Reading the interface of a minibinder, swap by swap

The starting design is a 65-residue minibinder whose three helices all lie against the target, a two-component system response regulator from Flavobacteriaceae.

Target sequence: MTKSIIIVDDHVLFSQSLKGLVDSFDGYRVKAVYGNGKELQGNLKKMDLRPDLILLDVRMPLMDGLQTMQWLKQEFPKQKAVALTMENDEETLLKMISFGCRGYLLKDIDPDRFKAALDSVIETGYCFEKELIQELGKKTSAKEQFSEREIEFLQYVCTEMTYKEIAAKMSLSPKTIDGYRENLFTKLQIRSRVGLAVYAIKNNYCTI

Starting binder sequence: MSRAERLGELAIRLMEEQGVSPRDIRNFRILLKIVGEIDDIEDQLRSIREAFIEFMIRNLERKNQ

Predicted complex (target, then binder):
């Protein structure tokens, strides 16, 4: 089944090149290319069949990507959109995500990764960083059996306590806590305490 | 305020605006304190972004249940 794509970008050379790339992918077709959010707005309201995905540039004249995403959230909240940008602007990224954006891609992403991102948003609903996709797969399969002590550790890892304070709280040596941390890093393929804390919250190990 | 602190406060405001649960917002504030112990500013910013994405996905999935 061919998935329809709309591109919204004011850079004509880029948008034509992107159209050519998307059209070269099996199962995808560019339905339209618009130069700004206002042009999208006027045309989307008239469509009988809305696209499967909108690729939305962040920086555009007249009606920029953030304004366009806000409008989509209000008028077409189920419409999938993925942001395209030249740079990592963390604040703009957070705003786009908060308005329901399903992904955030750099315009210089290589074609194979771009195709994988399109496949991901169509199949799973999101196309954020490759690391995020891998972690979601792990968490979907991870009804891992944890010992009672590992569960207790996970509950503390999402608090303000340092690892040393967690060890004291659990009446364990710091070396023992390091062992729990490293075992969970390996088992869950997580690289940081922030990652462990997010895992614990997502899987309801954090009670407070 | 550092760049990471500003980004974290923006994230909290956006969560509030989108109706993220008070519990998830409280948990995110704790994560921001953990992030503050990271030495490298770019790692702090990346950690905030990644955590925010996870919380917003969690919020979207909750609303679809």
């Amino acid at each position: 089944m061919t998935k329809s794509i709309i591109i919204v970008d004011d850079h004509v050379l880029f948008s034509q090149s992107l159209k050519g790339l998307v059209d070269s992918f099996d199962g995808y077709r560019v339905k339209a290319v618009y130069g700004n959010g206002k042009e999208l707005q006027g045309n989307l309201k008239k469509m009988d069949l809305r696209p499967d995905l909108i690729l939305l540039d962040v920086r555009m004249p007249l009606m920029d990507g953030l304004q366009t995403m806000q409008w989509l959230k209000q008028e077409f909240p189920k419409q999938k959109a993925v942001a395209l940008t030249m740079e990592n602007d963390e604040e703009t990224l957070l705003k786009m995500i908060s308005f329901g954006c399903r992904g955030y891609l750099l315009k210089d992403i290589d074609p194979d990764r771009f195709k994988a991102a399109l496949d991901s948003v169509i199949e799973t609903g999101y196309c954020f960083e490759k690391e995020l996709i891998q972690e979601l797969g792990k968490k979907t399969s991870a009804k891992e059996q944890f010992s009672e002590r590992e569960i207790e550790f996970l509950q503390y890892v999402c608090t303000e306590m340092t690892y040393k304070e967690i060890a004291a709280k659990m009446s364990l040596s710091p070396k023992t806590i390091d062992g729990y941390r490293e075992n969970l890093f390996t088992k869950l393929q997580i690289r940081s305490r922030v990652g462990l804390a997010v895992y614990a919250i997502k899987n309801n190990y954090c009670t407070i | 305020m550092s760049r990471a602190e500003r980004l974290g406060e923006l994230a909290i405001r956006l969560m509030e605006e989108q109706g993220v649960s008070p519990r998830d917002i409280r948990n995110f504030r704790i994560l921001l304190k953990i992030v503050g112990e990271i030495d490298d500013i770019e790692d702090q910013l990346r950690s905030i972004r990644e955590a925010f994405i996870e919380f917003m996905i969690r919020n979207l999935e909750r609303k679809n249940q």

Binder helix 1 runs along the target's helical stretch from Glu90 to Ser98. Helix 2 meets the target's loop at Thr159 and Glu160 and its helix from Arg193 to Ile201. Helix 3 spans both regions and also reaches target Tyr126 and Phe128. Each candidate is compared with the baseline, the best design so far. All structures and binding effects here are predictions, not measurements, and may be mistaken.

1. What happens when binder Ile57, on helix 3, is shortened to Val? The swap is predicted to be harmless, and the baseline stays. Isoleucine touches target Tyr126 and Phe128, while valine reaches only Tyr126, suggesting that this position's contact with Phe128 is dispensable.

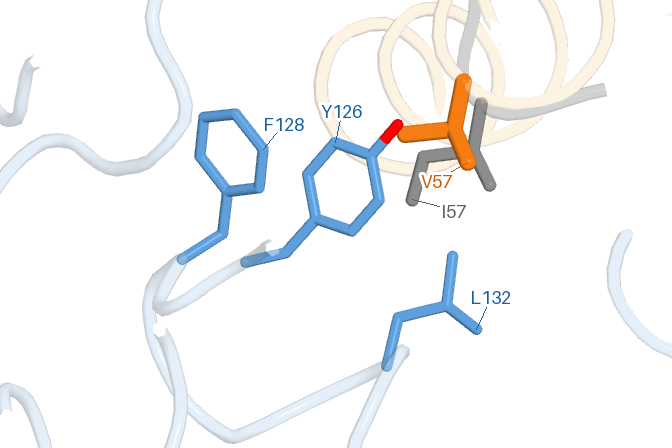
Ile57 to Val, with the old side chain gray, the new one orange, and target Tyr126, Phe128 and Leu132 blue. These views use one predicted model apiece and draw its polar contacts as dashes; a bond that most other predictions lack is treated as absent in the text.

2. How does Ile53 to Met, a turn earlier on that helix, fare? It comes out behind in the prediction and is dropped. Isoleucine rests against target Ile97 and Phe128. The methionine cannot be placed reliably, so its contacts offer no explanation.

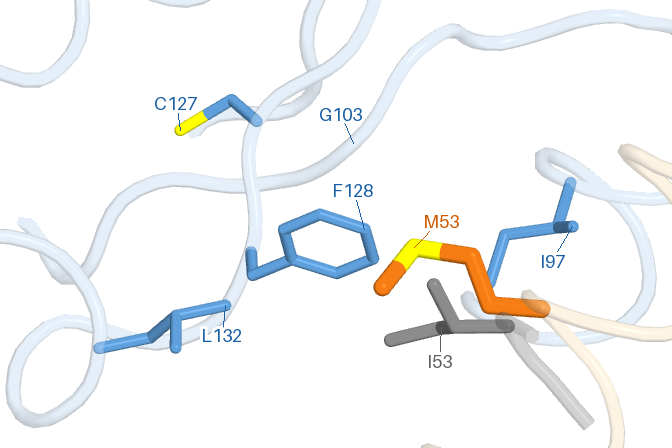
Ile53 to Met, with target Ile97, Phe128 and Leu132.

3. What does Leu14 to Tyr do on helix 1? The swap is predicted to be harmful, so leucine stays. It lies against target Leu94, Lys95 and Ser98, where a bulky ring may fit poorly, though the tyrosine's modelled position is too uncertain to tell.

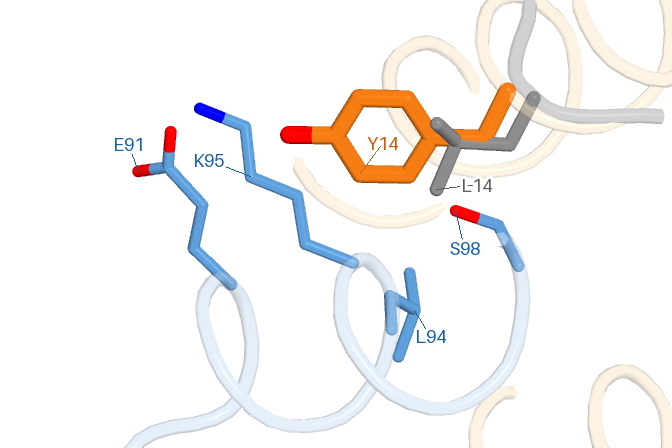
Leu14 to Tyr, beside target Leu94, Lys95 and Ser98.

4. What if Leu7 to Phe on helix 1 is paired with Glu54 to Phe on helix 3? This candidate comes out ahead in the prediction and becomes the baseline. Phe7 retains target Glu90 and Leu94 but loses Glu91, while binder Leu10 gains contact with Leu94. Phe54 still touches target Val198 and trades a salt bridge with Lys202 for packing against it. This comparison cannot credit either swap alone.

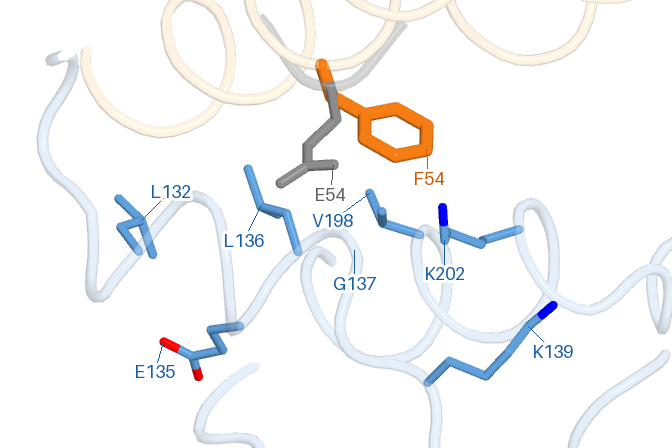
Glu54 to Phe, among target Leu132, Leu136, Val198 and Lys202.

5. Does Glu50 to Ala, on helix 3, matter? It comes out far ahead in the prediction and is kept. The glutamate touches target Leu132, whereas alanine nestles against Glu135 and Leu136. Binder Arg46 gains a salt bridge to Glu135, and binder Arg49 settles against target Glu131. Removing a negative charge and some bulk probably lets the helix sit better on this acidic patch.

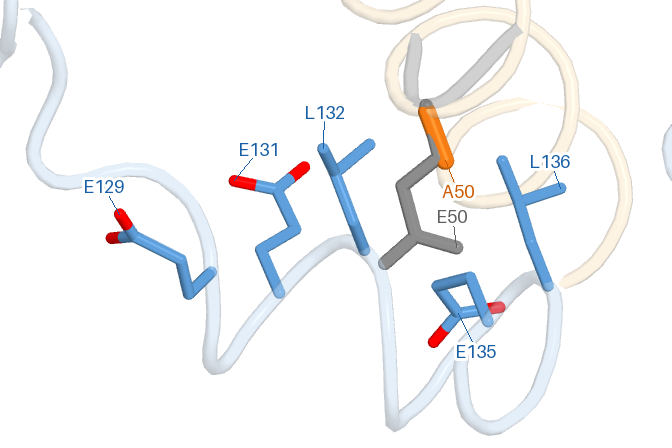
Glu50 to Ala, facing target Glu131, Leu132, Glu135 and Leu136.

6. What comes of adding a hydroxyl through Phe54 to Tyr? The prediction is about level, and Phe54 stays. Both rings meet target Val198 and Lys202, and tyrosine adds Leu136. Elsewhere, gains and losses may cancel: binder Ser47 forms a hydrogen bond to target Glu135, while binder Arg49 loses its salt bridge to target Glu131.

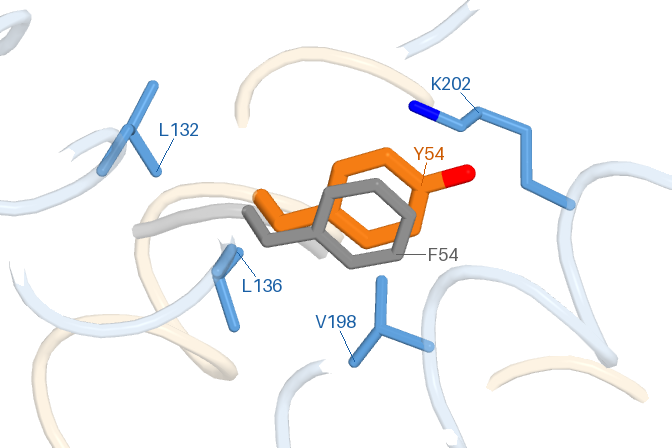
Phe54 to Tyr, with target Leu136, Val198 and Lys202.

7. And Phe54 to Glu, restoring the starting residue? That is predicted to be harmful and is set aside. Glutamate keeps target Val198, forms a salt bridge with Lys202 and adds Leu132 and Leu136, so lost contacts are not the explanation. The likelier cost is shielding a charge from water among these nonpolar side chains.

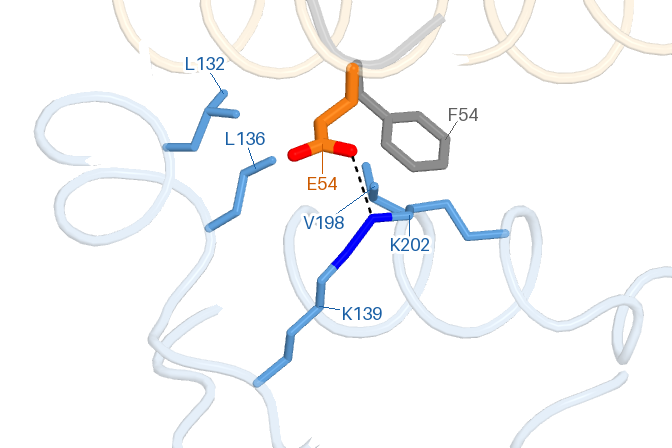
Phe54 to Glu, among target Leu132, Leu136, Val198 and Lys202.

8. How does Ile53 to Met fare on the present baseline? It falls far behind in the prediction, and isoleucine remains. Methionine touches target Ile97 and Phe128 but misses Leu132, and binder Arg49 no longer lies against target Glu131. A flexible chain may fill this nonpolar site less snugly than a branched one.

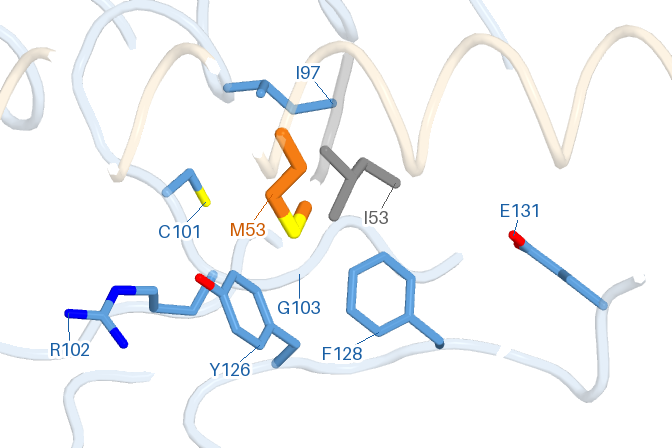
Ile53 to Met, near target Ile97, Phe128 and Glu131.

9. What about a positive charge, with Ala50 to Lys? The swap is predicted to be very harmful and is discarded. Lysine replaces alanine's close fit against target Glu135 and Leu136 with salt bridges to Glu131 and Glu135, but binder Arg46 loses its own bridge to Glu135. With both glutamate and lysine trailing alanine, small size seems to matter more here than complementary charge.

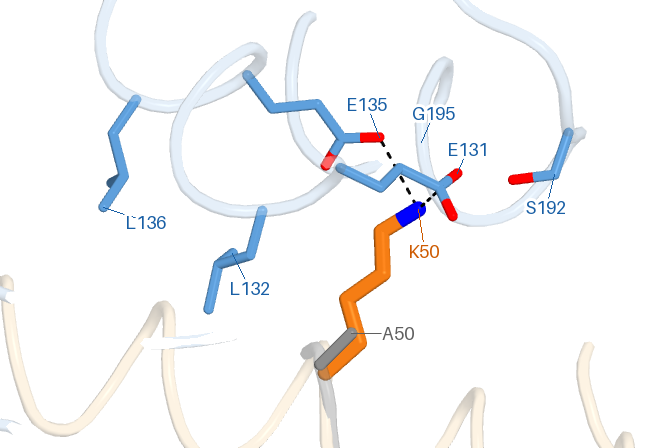
Ala50 to Lys, facing target Glu131, Glu135 and Leu136.

10. What follows from Gln18 to Glu on helix 1? The candidate comes out behind in the prediction, so glutamine stays. Its hydrogen bond to target Lys73 becomes a salt bridge, and contact with target Ser98 persists. The pairing may not repay the cost of drawing a charged group partly out of water.

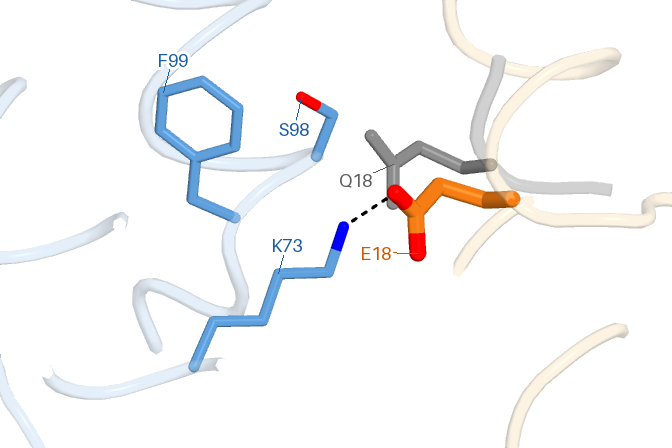
Gln18 to Glu, with target Lys73, Ser98 and Phe99.

11. Where does Arg46 to Asn, on helix 3, leave the design? Far behind in the prediction, and the baseline holds. Arginine forms a salt bridge with target Glu135, whereas the short, neutral asparagine finds no lasting partner. Binder Arg49 also loses its bridge to target Glu131, suggesting a looser hold on the whole acidic patch.

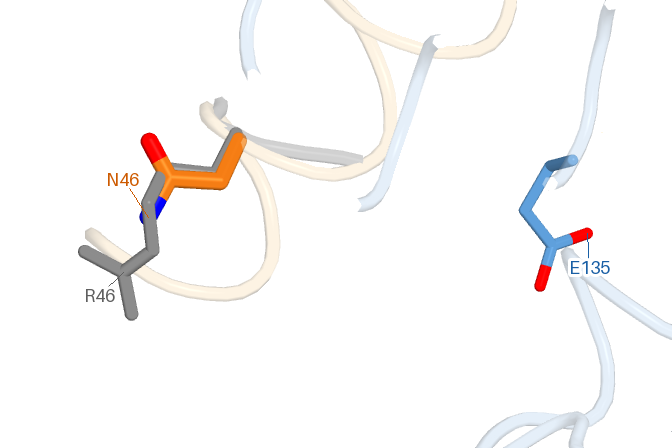
Arg46 to Asn, opposite target Glu135.

12. Does Phe52 to Tyr, also on helix 3, make a difference? It is predicted to be harmless but is not carried forward. Either ring covers target Leu94 and Ile97. Tyrosine gains a hydrogen bond to the backbone of Leu94 and loses touch with target Ser98, apparently an even trade.

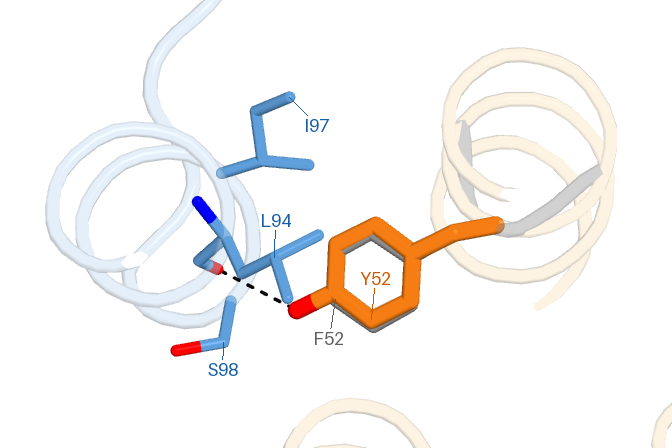
Phe52 to Tyr, beside target Leu94, Ile97 and Ser98.

13. How does the design respond to Ile53 to Phe? The swap is predicted to be very harmful and is dropped. The ring keeps target Ile97 and Phe128 but reaches Arg102 and Gly103 instead of Leu132. Binder Arg46 and Arg49 lose their respective salt bridges to target Glu135 and Glu90, as though the bulk displaces helix 3.

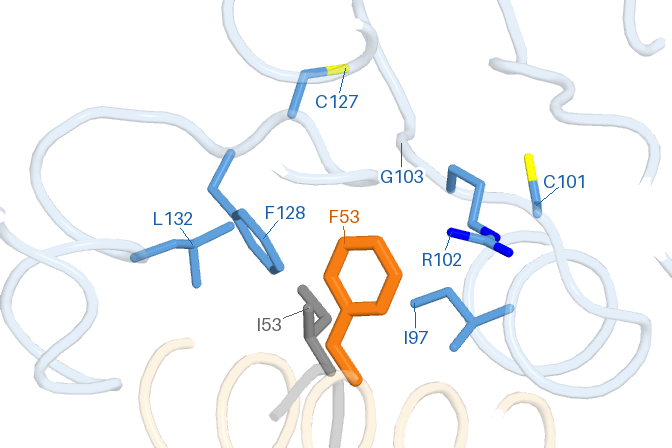
Ile53 to Phe, among target Ile97, Arg102, Gly103, Phe128 and Leu132.

14. What happens with Phe7 to Leu, a return to the starting residue? It comes out ahead in the prediction and joins the baseline. Both side chains touch target Glu90 and Leu94, but with leucine, binder Arg3 gains a salt bridge to Glu90, perhaps because it has more room. Together with candidate 7, this points to Phe54 as the useful half of the earlier pair.

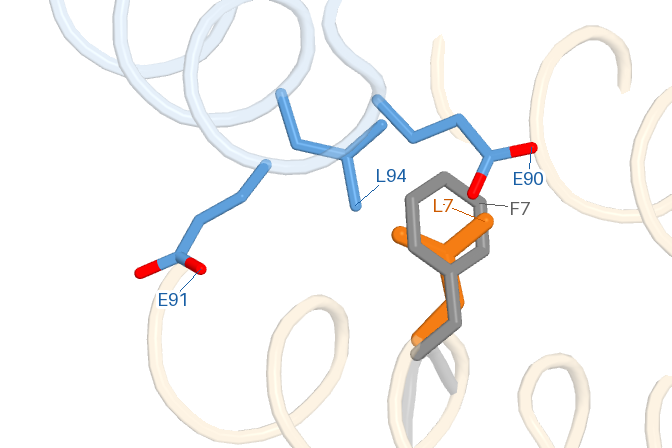
Phe7 to Leu, with target Glu90, Glu91 and Leu94.

15. What does Arg46 to Lys change? The prediction barely moves, and arginine is retained. Lysine still lies against target Glu135, though without the salt bridge. Set beside the asparagine result, this suggests that a long, positive side chain matters more than the exact pairing.

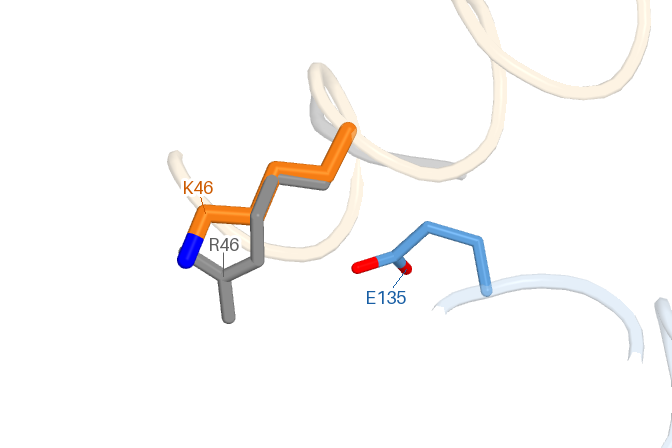
Arg46 to Lys, opposite target Glu135.

16. How does Leu14 to Tyr do on this baseline? It again comes out behind in the prediction and is left out. Tyrosine keeps target Leu94 and Lys95 but loses Ser98, while binder Arg49 loses its salt bridge to target Glu131. Leucine's shape appears to match this helical surface better.

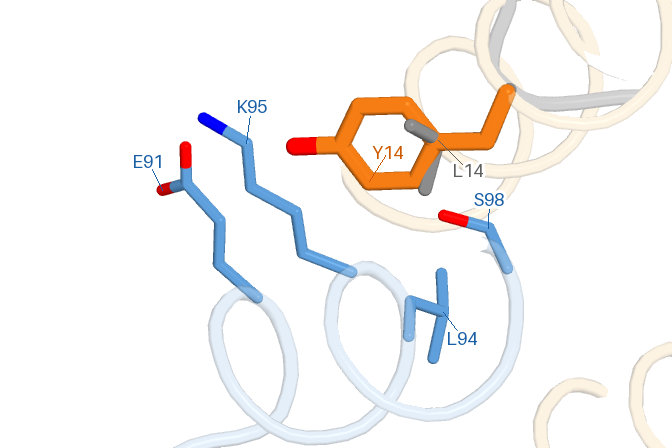
Leu14 to Tyr, alongside target Leu94, Lys95 and Ser98.

17. What is the effect of Leu60 to Glu, late in helix 3? The swap is predicted to be helpful and enters the baseline. Leucine leans on target Arg102 and Tyr126, whereas glutamate leaves them for a salt bridge with target Lys73. Unlike Glu18, it may reach that lysine while staying largely in water, and binder Gln18 keeps its hydrogen bond.

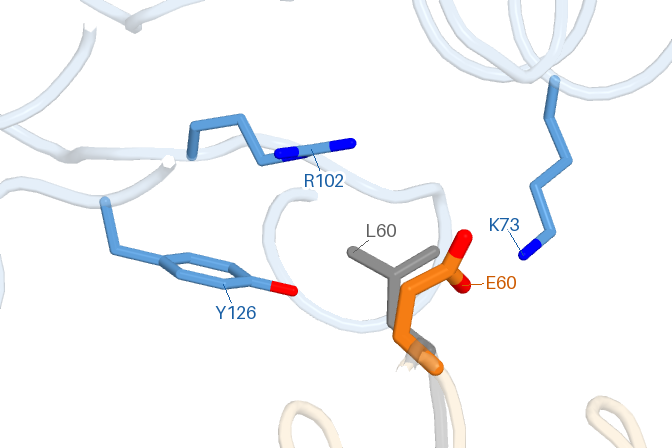
Leu60 to Glu, with target Lys73, Arg102 and Tyr126.

18. Does moving a branch, with Leu31 to Ile on helix 2, alter anything? The candidate is about even in the prediction, so leucine stays. Both residues touch target Ile201, and the lost contact between binder Ile30 and target Glu160 seems to cost little.

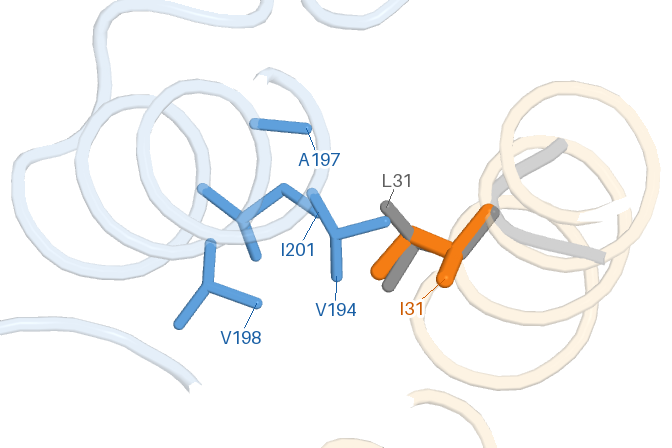
Leu31 to Ile, near target Val194, Ala197, Val198 and Ile201.

The best design overall is candidate 17, which comes out far ahead of the start in the prediction and has a confidently modelled interface. It carries Glu50 to Ala, Glu54 to Phe and Leu60 to Glu.

Final binder sequence: MSRAERLGELAIRLMEEQGVSPRDIRNFRILLKIVGEIDDIEDQLRSIRAAFIFFMIRNEERKNQ

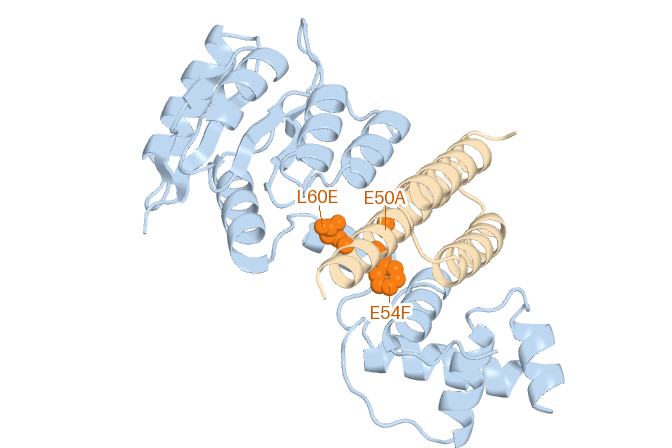
The final complex, with the target pale blue, the binder pale orange and side chains that differ from the start as orange spheres.

For this target, the predictions favor a closely fitted nonpolar face. Binder helix 1 does best with Leu7 and Leu14 against target Leu94. Helix 3 does best with branched Ile53 against target Phe128 and Leu132, and an aromatic ring at position 54 against target Val198 and Lys202. Binder positions 31, 52 and 57 each tolerate the close relative tried.

Around that face, they favor small Ala50 and a long, positive residue at binder position 46, both facing target Glu135, with neutral Gln18 and acidic Glu60 sharing target Lys73. They disfavor rings at binder positions 7, 14 and 53, methionine at 53, glutamate at 18 or 54, and long, charged residues at 50, even where the swap adds a salt bridge.